The CinA C-terminal domain-containing protein from Veillonellaceae posed a problem of mixed chemistry: an exposed strand edge offered backbone hydrogen bonds, while the helix beside it presented hydrophobic side chains among acidic and basic ones. The starting design, a 64-residue minibinder, met this surface mainly through its strands.

Target sequence: MNNQYMKMNISHKNIEDLSKLLIEEIVNRNLLLCTAESCTGGLLAKILTDMPGSSVYFKGGIVAYWNEIKNKVLKVKQETLNRYTAVSSFVAIEMAIGVRKIYQCDLSIAITGYAGPGLGERGEEPGLVYIAISEPSGTQVYEEHFEGDRDSIRNKSVLKAMIHTLEYIYEFNLRR

Starting binder: MLRALRLDLGPNADPAIVSQDGDTATVYIILRDPDDDDDTELYEATVVDNGDDDSFTVTSTERL

Computed backbone of the complex, before any changes:
Amino acid sequence: MNNQYMKMNISHKNIEDLSKLLIEEIVNRNLLLCTAESCTGGLLAKILTDMPGSSVYFKGGIVAYWNEIKNKVLKVKQETLNRYTAVSSFVAIEMAIGVRKIYQCDLSIAITGYAGPGLGERGEEPGLVYIAISEPSGTQVYEEHFEGDRDSIRNKSVLKAMIHTLEYIYEFNLRR
Amino acid sequence: MLRALRLDLGPNADPAIVSQDGDTATVYIILRDPDDDDDTELYEATVVDNGDDDSFTVTSTERL
Repeated sequence: MNNQYMKMNISHKNIEDLSKLLIEEIVNRNLLLCTAESCTGGLLAKILTDMPGSSVYFKGGIVAYWNEIKNKVLKVKQETLNRYTAVSSFVAIEMAIGVRKIYQCDLSIAITGYAGPGLGERGEEPGLVYIAISEPSGTQVYEEHFEGDRDSIRNKSVLKAMIHTLEYIYEFNLRR
Repeated sequence: MLRALRLDLGPNADPAIVSQDGDTATVYIILRDPDDDDDTELYEATVVDNGDDDSFTVTSTERL
């Protein structure tokens, strides 16, 4: 099945069907998955663990709301937080790398953003979300601008994170 | 690009594509001390994809 056909198939799935496909690919490829979440509050981890037997593929996740937790637990550099703020490509990258190294996972997904209703630290509108996907060869980050209320932004963030992860797995034929 | 960057940089570096505009990418590089994972240097690089998945040109590098 070529890459373009797989990408088209991904784009038509709801969140439940998408999570099943992602988990199937992760298990088939012998990948151990971990997560680092801020604005989604554990929603990604919850969805990824809805299936019984999730400990086969899901090693763990961290919810890091405060910059202190990003720094001390996820090892996000204080300089990065100071220079770029918590909602940035650089912080998302460091969150993904941090959780992957702490859990020694094959693949990590990090999400940081403004779900609202309040504005970000520098006046950013709700819906600015960064998603980073990390594995031993490197990291890819995505900047998203979602519409909607807090609940909608959080759900869209999780949906898009799973889409990007599947696309990453297929693009690079990622396996252990 | 990431695979080629990883091979060129070696095992103590973590490359990340921060953004891409056409064939030009901004790349964040976390370089670790091999004896201490907490001792890192941070770099920002501009990298041009030469149109071959294993070929790229670094046009600038700046320590952050």

Structures and outcomes were computed rather than measured, each effect coming from a comparison of predicted interfaces. Every variant was made from, and judged against, the best design so far, called the parent.

## A13S

The substitution A13S, in the binder's first strand, left predicted binding essentially unchanged and was not kept. Neither alanine nor serine made lasting contact with the target, so the added hydroxyl apparently had no partner there.

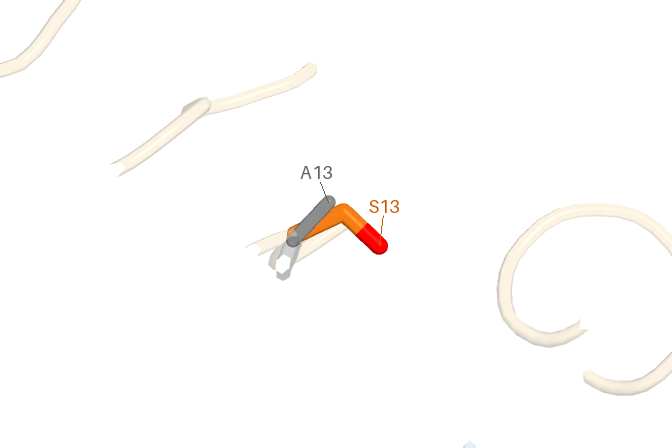
A13S, with the old side chain gray and the new one orange; target residues, blue in other close-ups, are too distant to appear. Dashes in these pictures mark polar contacts in a single prediction; a bond that most other predictions lack is treated as absent in the text.

## L42Q

L42Q, in the third strand, outperformed the parent in silico and replaced it. Leucine had grazed target K77, T80 and E94, whereas glutamine grazed only K77. No new bond explained the gain, though an amide may have suited these polar surroundings better.

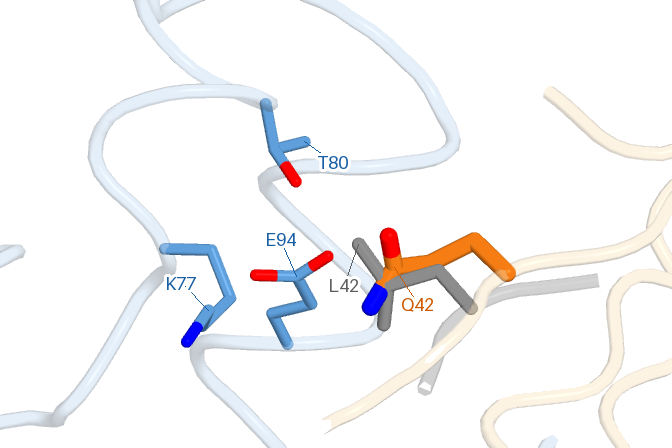
L42Q beside target K77, T80 and E94.

## L2Q

With L2Q in its first helix, the binder was predicted to bind more weakly. Glutamine still rested against target G138 and added a hydrogen bond to target Y168. However, backbone hydrogen bonds from binder I17 to target V141 and from binder D38 to target K77 disappeared, perhaps outweighing that addition.

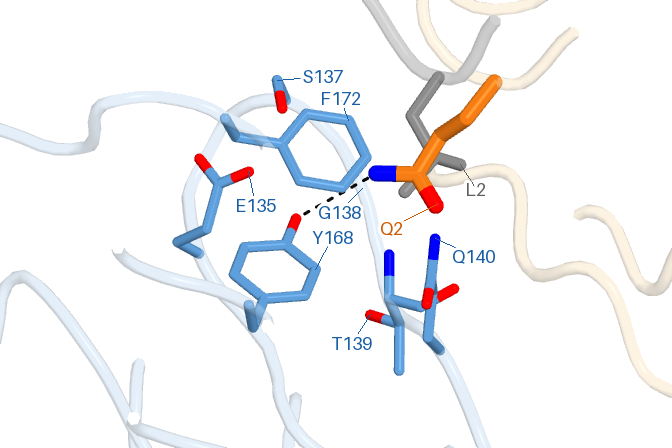
L2Q among target residues including G138, T139 and Y168.

## I17W

The first-strand variant I17W underperformed in silico. Tryptophan preserved the backbone pairing with target T139 and V141, adding packing and a backbone hydrogen bond with target Q140. Despite further gains elsewhere, binder Y28 lost its hydrogen bond to target E94, a possible cost of accommodating the large ring.

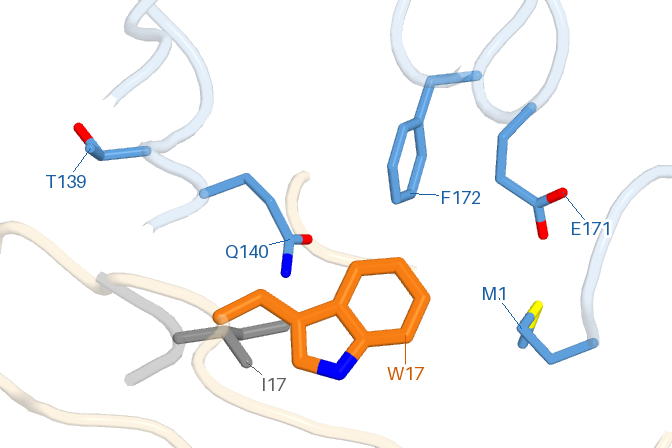
I17W with nearby target residues, including T139, Q140 and F172.

## Y28M

Y28M, in the second strand, was expected to be a weaker binder. Tyrosine had lain against target F90 and I93 while hydrogen-bonding to target E94. Methionine touched the same residues but had no hydroxyl to offer the carboxylate, which probably contributed to the decline.

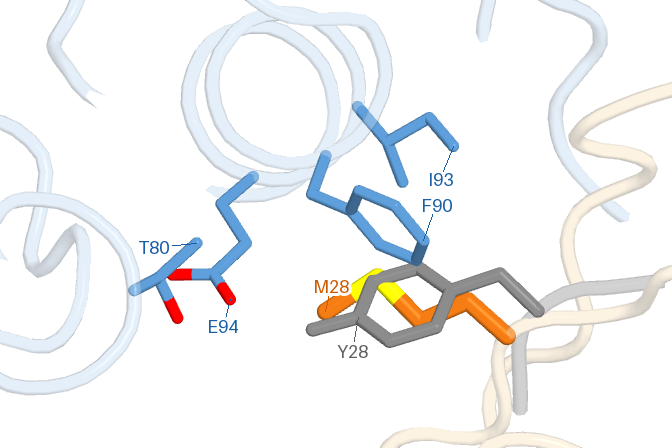
Y28M facing target T80, F90, I93 and E94.

## I30T

Further along the second strand, I30T underperformed by a wide margin in silico. Isoleucine had leaned on target E94, but the variant could not be placed reliably on the target, leaving no new contacts to interpret. The smaller, more polar threonine may have removed necessary hydrophobic support.

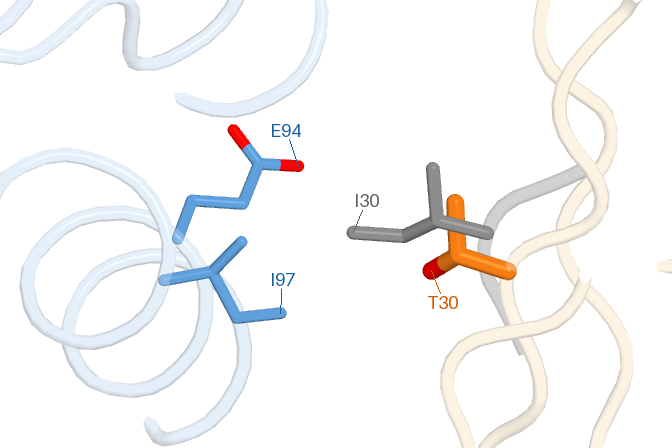
I30T near target E94 and I97.

## T40N

The third-strand substitution T40N weakened predicted binding. Where threonine had only brushed target K77, asparagine hydrogen-bonded to it, including through the backbone. Binder D38 meanwhile lost its backbone bond to that lysine, suggesting an unfavorable exchange of partners.

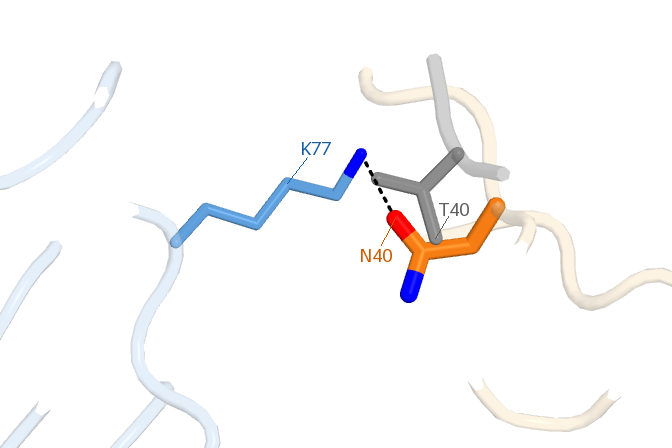
T40N next to target K77.

## L2Y

Placing an aromatic ring in the first helix, through L2Y, gave a variant expected to bind more weakly. Leucine's packing against target G138 vanished, and tyrosine found no stable substitute. Binder A4 now reached target F172, but binder D38 lost its backbone bond to target K77.

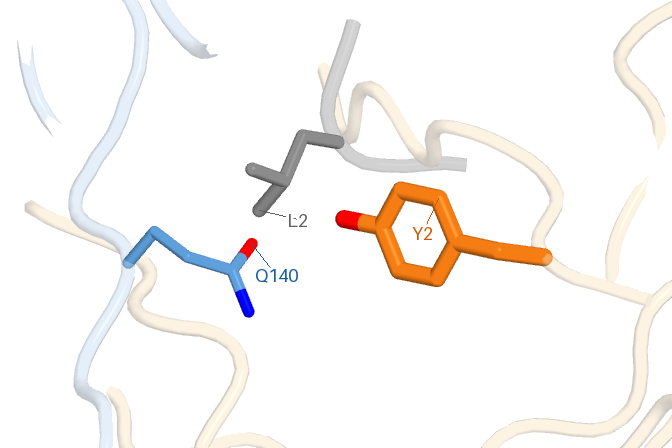
L2Y with target Q140, the old binder superimposed on the new pose.

## A16Y

A16Y, in the first strand, was predicted to bind far more weakly. The alanine methyl had nestled against target I93 and T139, and with tyrosine no dependable binding arrangement emerged. The space between the target's helix and strand was probably too small for a ring.

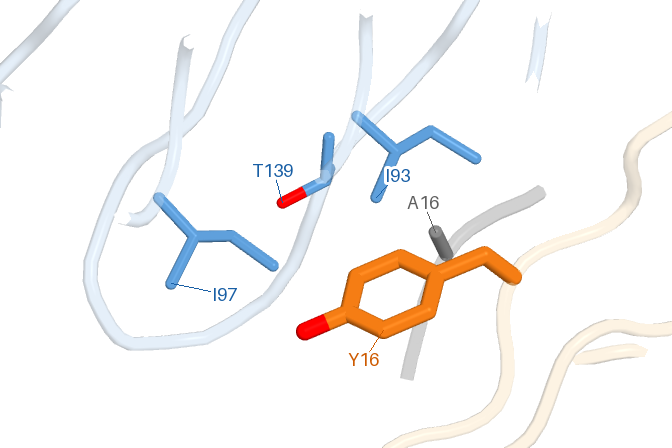
A16Y with target I93, I97 and T139.

## V18M

V18M, also in the first strand, was predicted to bind more tightly and joined L42Q in the parent. Valine had only skimmed target S89, I93 and V141, whereas methionine settled against target F90. Its longer, flexible side chain presumably supplied the reach needed to engage the aromatic ring.

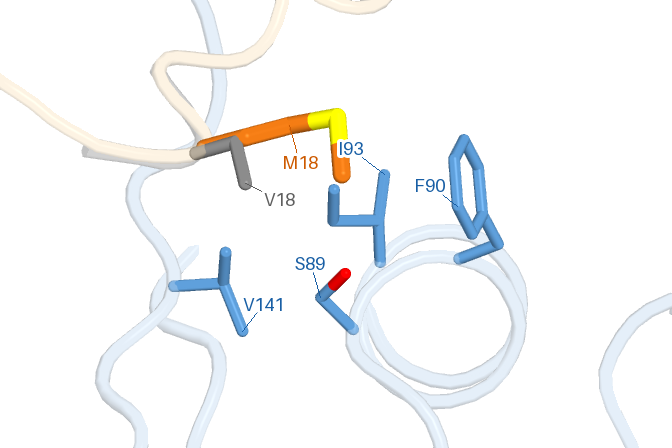
V18M amid target S89, F90, I93 and V141.

## D14E

Lengthening a first-strand acid by D14E made no appreciable difference in silico, and the parent retained aspartate. Both residues packed against target I97 and formed salt bridges with target R100 and K101. Glutamate also packed against that lysine, but the preserved charge seemed to matter more than length.

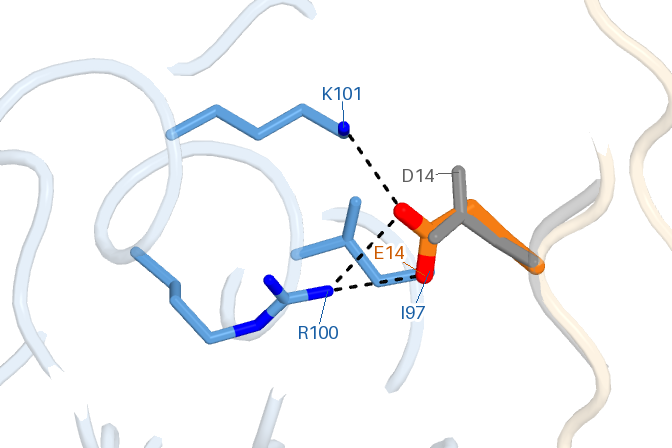
D14E opposite target I97, R100 and K101.

## R32Y

The second-strand variant R32Y was expected to be a stronger binder and became the parent. Arginine had pressed against target K101, bringing positive charges together. Tyrosine hydrogen-bonded to the lysine instead, so the gain plausibly reflected relief of repulsion, the new bond, or both.

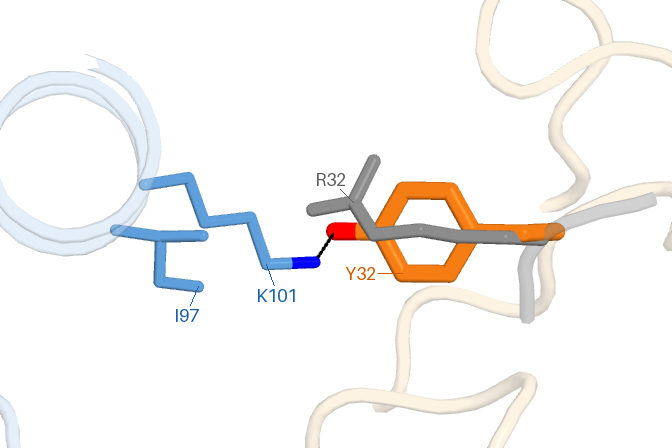
R32Y beside target I97 and K101.

## D14I

D14I, in the first strand, sharply weakened predicted binding. Isoleucine maintained contact with target I97 but forfeited the salt bridge to target K101, and binder Y32 also lost its hydrogen bond to that lysine. Together with the tolerance of glutamate, this pointed to a need for negative charge.

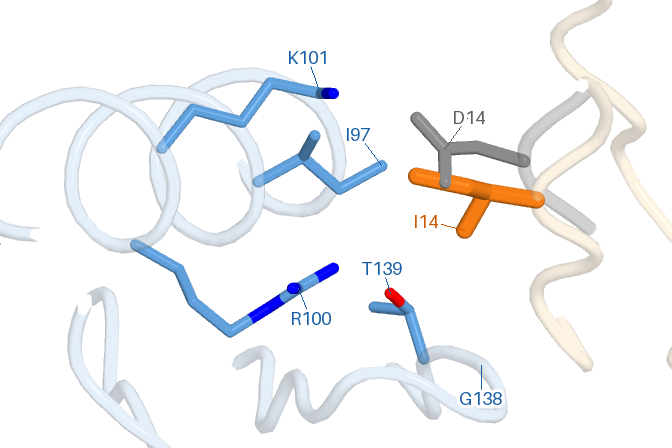
D14I with surrounding target residues, including I97, R100 and K101.

## A16T

A modest enlargement in the first strand, A16T, greatly underperformed in silico. Threonine kept alanine's contacts with target I93 and T139 and extended them to target Q140 and V141, so lost packing was not the explanation. As with tyrosine, crowding seemed likely, here from a branched side chain beside the paired backbones.

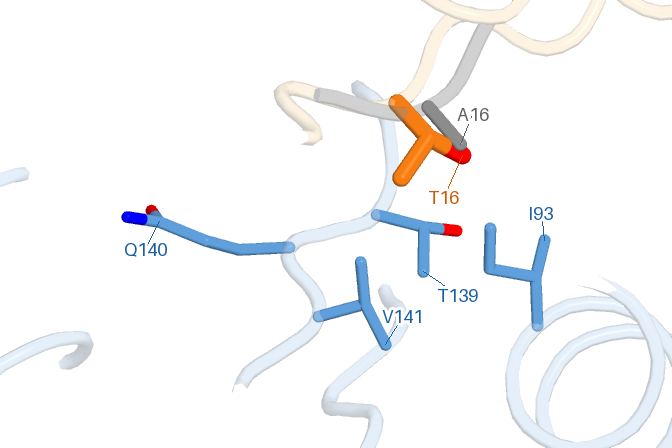
A16T against target I93, T139, Q140 and V141.

## Y28W

Exchanging aromatic rings in the second strand, Y28W produced a variant predicted to bind more weakly. Tryptophan covered target F90, I93 and E94 without reproducing tyrosine's hydrogen bond to the glutamate. A new salt bridge from binder D38 to target K77 apparently did not compensate.

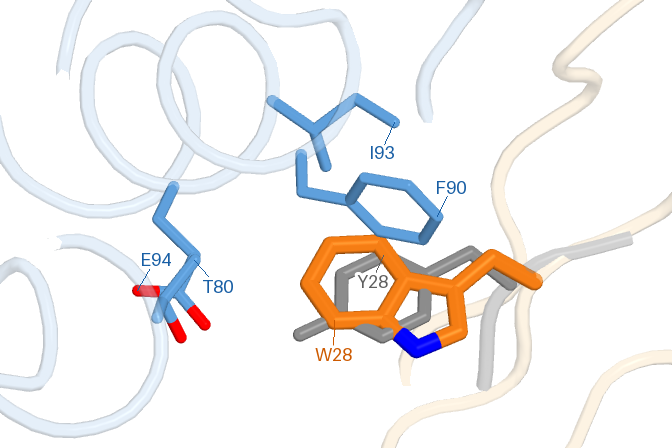
Y28W near target T80, F90, I93 and E94.

## L2K

L2K put a charge in the first helix and underperformed the parent in silico. Leucine had lain against target G138 and T139, while lysine held no consistent contact. Binder R6 moved from target S137 to target E135 and F172, suggesting a displaced helix, and binder Y32 lost its bond to target K101.

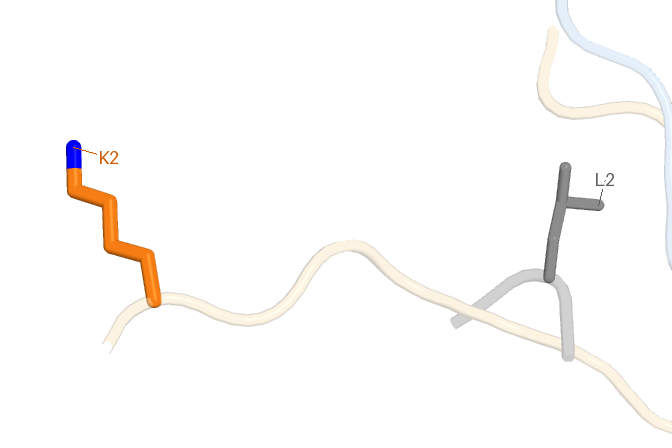
L2K, with the old binder overlaid on the new pose and no target residue near enough to draw.

## Y28L

Weaker binding was predicted for the second-strand substitution Y28L. Leucine retained the packing against target F90 and I93 but not the hydrogen bond to target E94. Binder Q42 bonded to that glutamate instead, seemingly an inadequate replacement for the tyrosine hydroxyl.

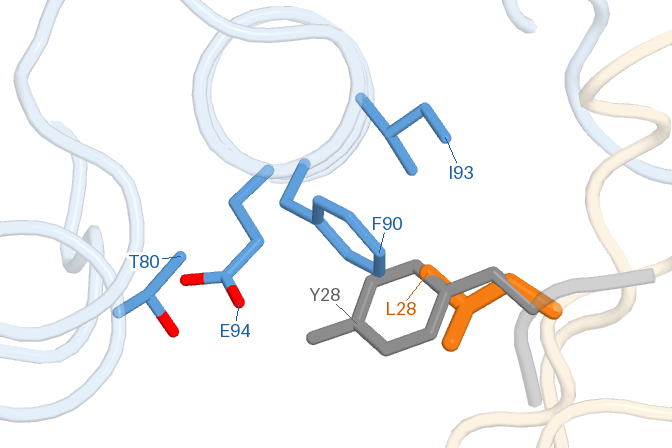
Y28L with target T80, F90, I93 and E94.

## I30T in a different parent

Repeated in the parent that now carried M18 and Y32, I30T was again expected to be a much weaker binder. Isoleucine had only light contact with target E94 and I97, and threonine only with the latter. Binder L2 lost its packing against target G138, and binder Y32 and D38 lost hydrogen bonds to target K101 and K77, respectively. Such scattered changes suggested that I30 helped hold the binder's shape or orientation.

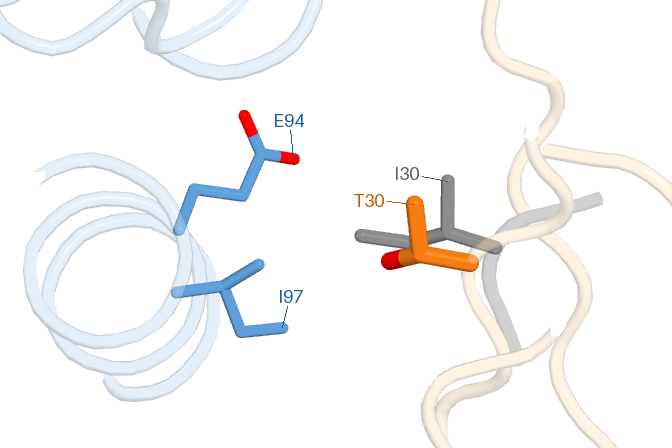
I30T in this parent, with target E94 and I97.

## What the site favored

The best design, L42Q/V18M/R32Y, was predicted to bind far more tightly than the starting binder, and its interface was modelled with confidence.

Final binder: MLRALRLDLGPNADPAIMSQDGDTATVYIILYDPDDDDDTEQYEATVVDNGDDDSFTVTSTERL

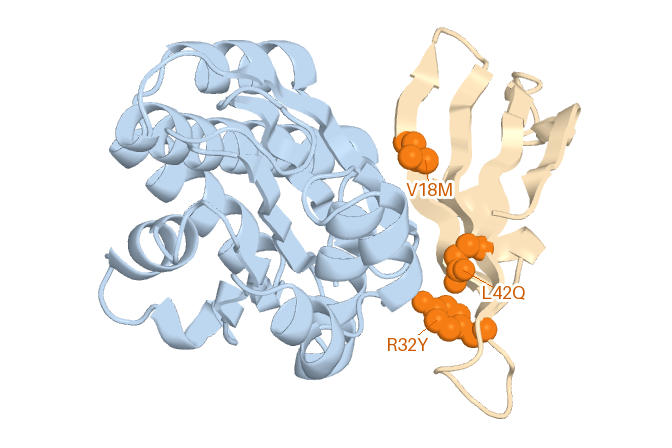
The whole final complex, with the target pale blue, the binder pale orange and the substituted side chains as orange spheres.

The predictions favored a binder whose first strand paired with target T139 and V141 through the backbones of binder P15 and I17. Between those binder residues, position 16 did best with a small alanine. Toward the target helix, binder M18 supplied hydrophobic reach to target F90, and binder Y28 combined packing on target F90 and I93 with a hydrogen bond to target E94 that methionine, tryptophan and leucine all lacked.

Around target K101, the preferred binder residues were an acid at position 14 and a neutral, hydrogen-bonding tyrosine at 32. Elsewhere in the binder, the predictions favored aliphatic L2 and I30 and a polar glutamine at 42. They argued against added bulk at 16 or 17, removal of the charge at 14, arginine at 32, threonine at 30, asparagine at 40, and polar or aromatic replacements at 2. Extra contacts alone were a poor guide, since several variants gained them while losing established hydrogen bonds and were predicted to bind more weakly.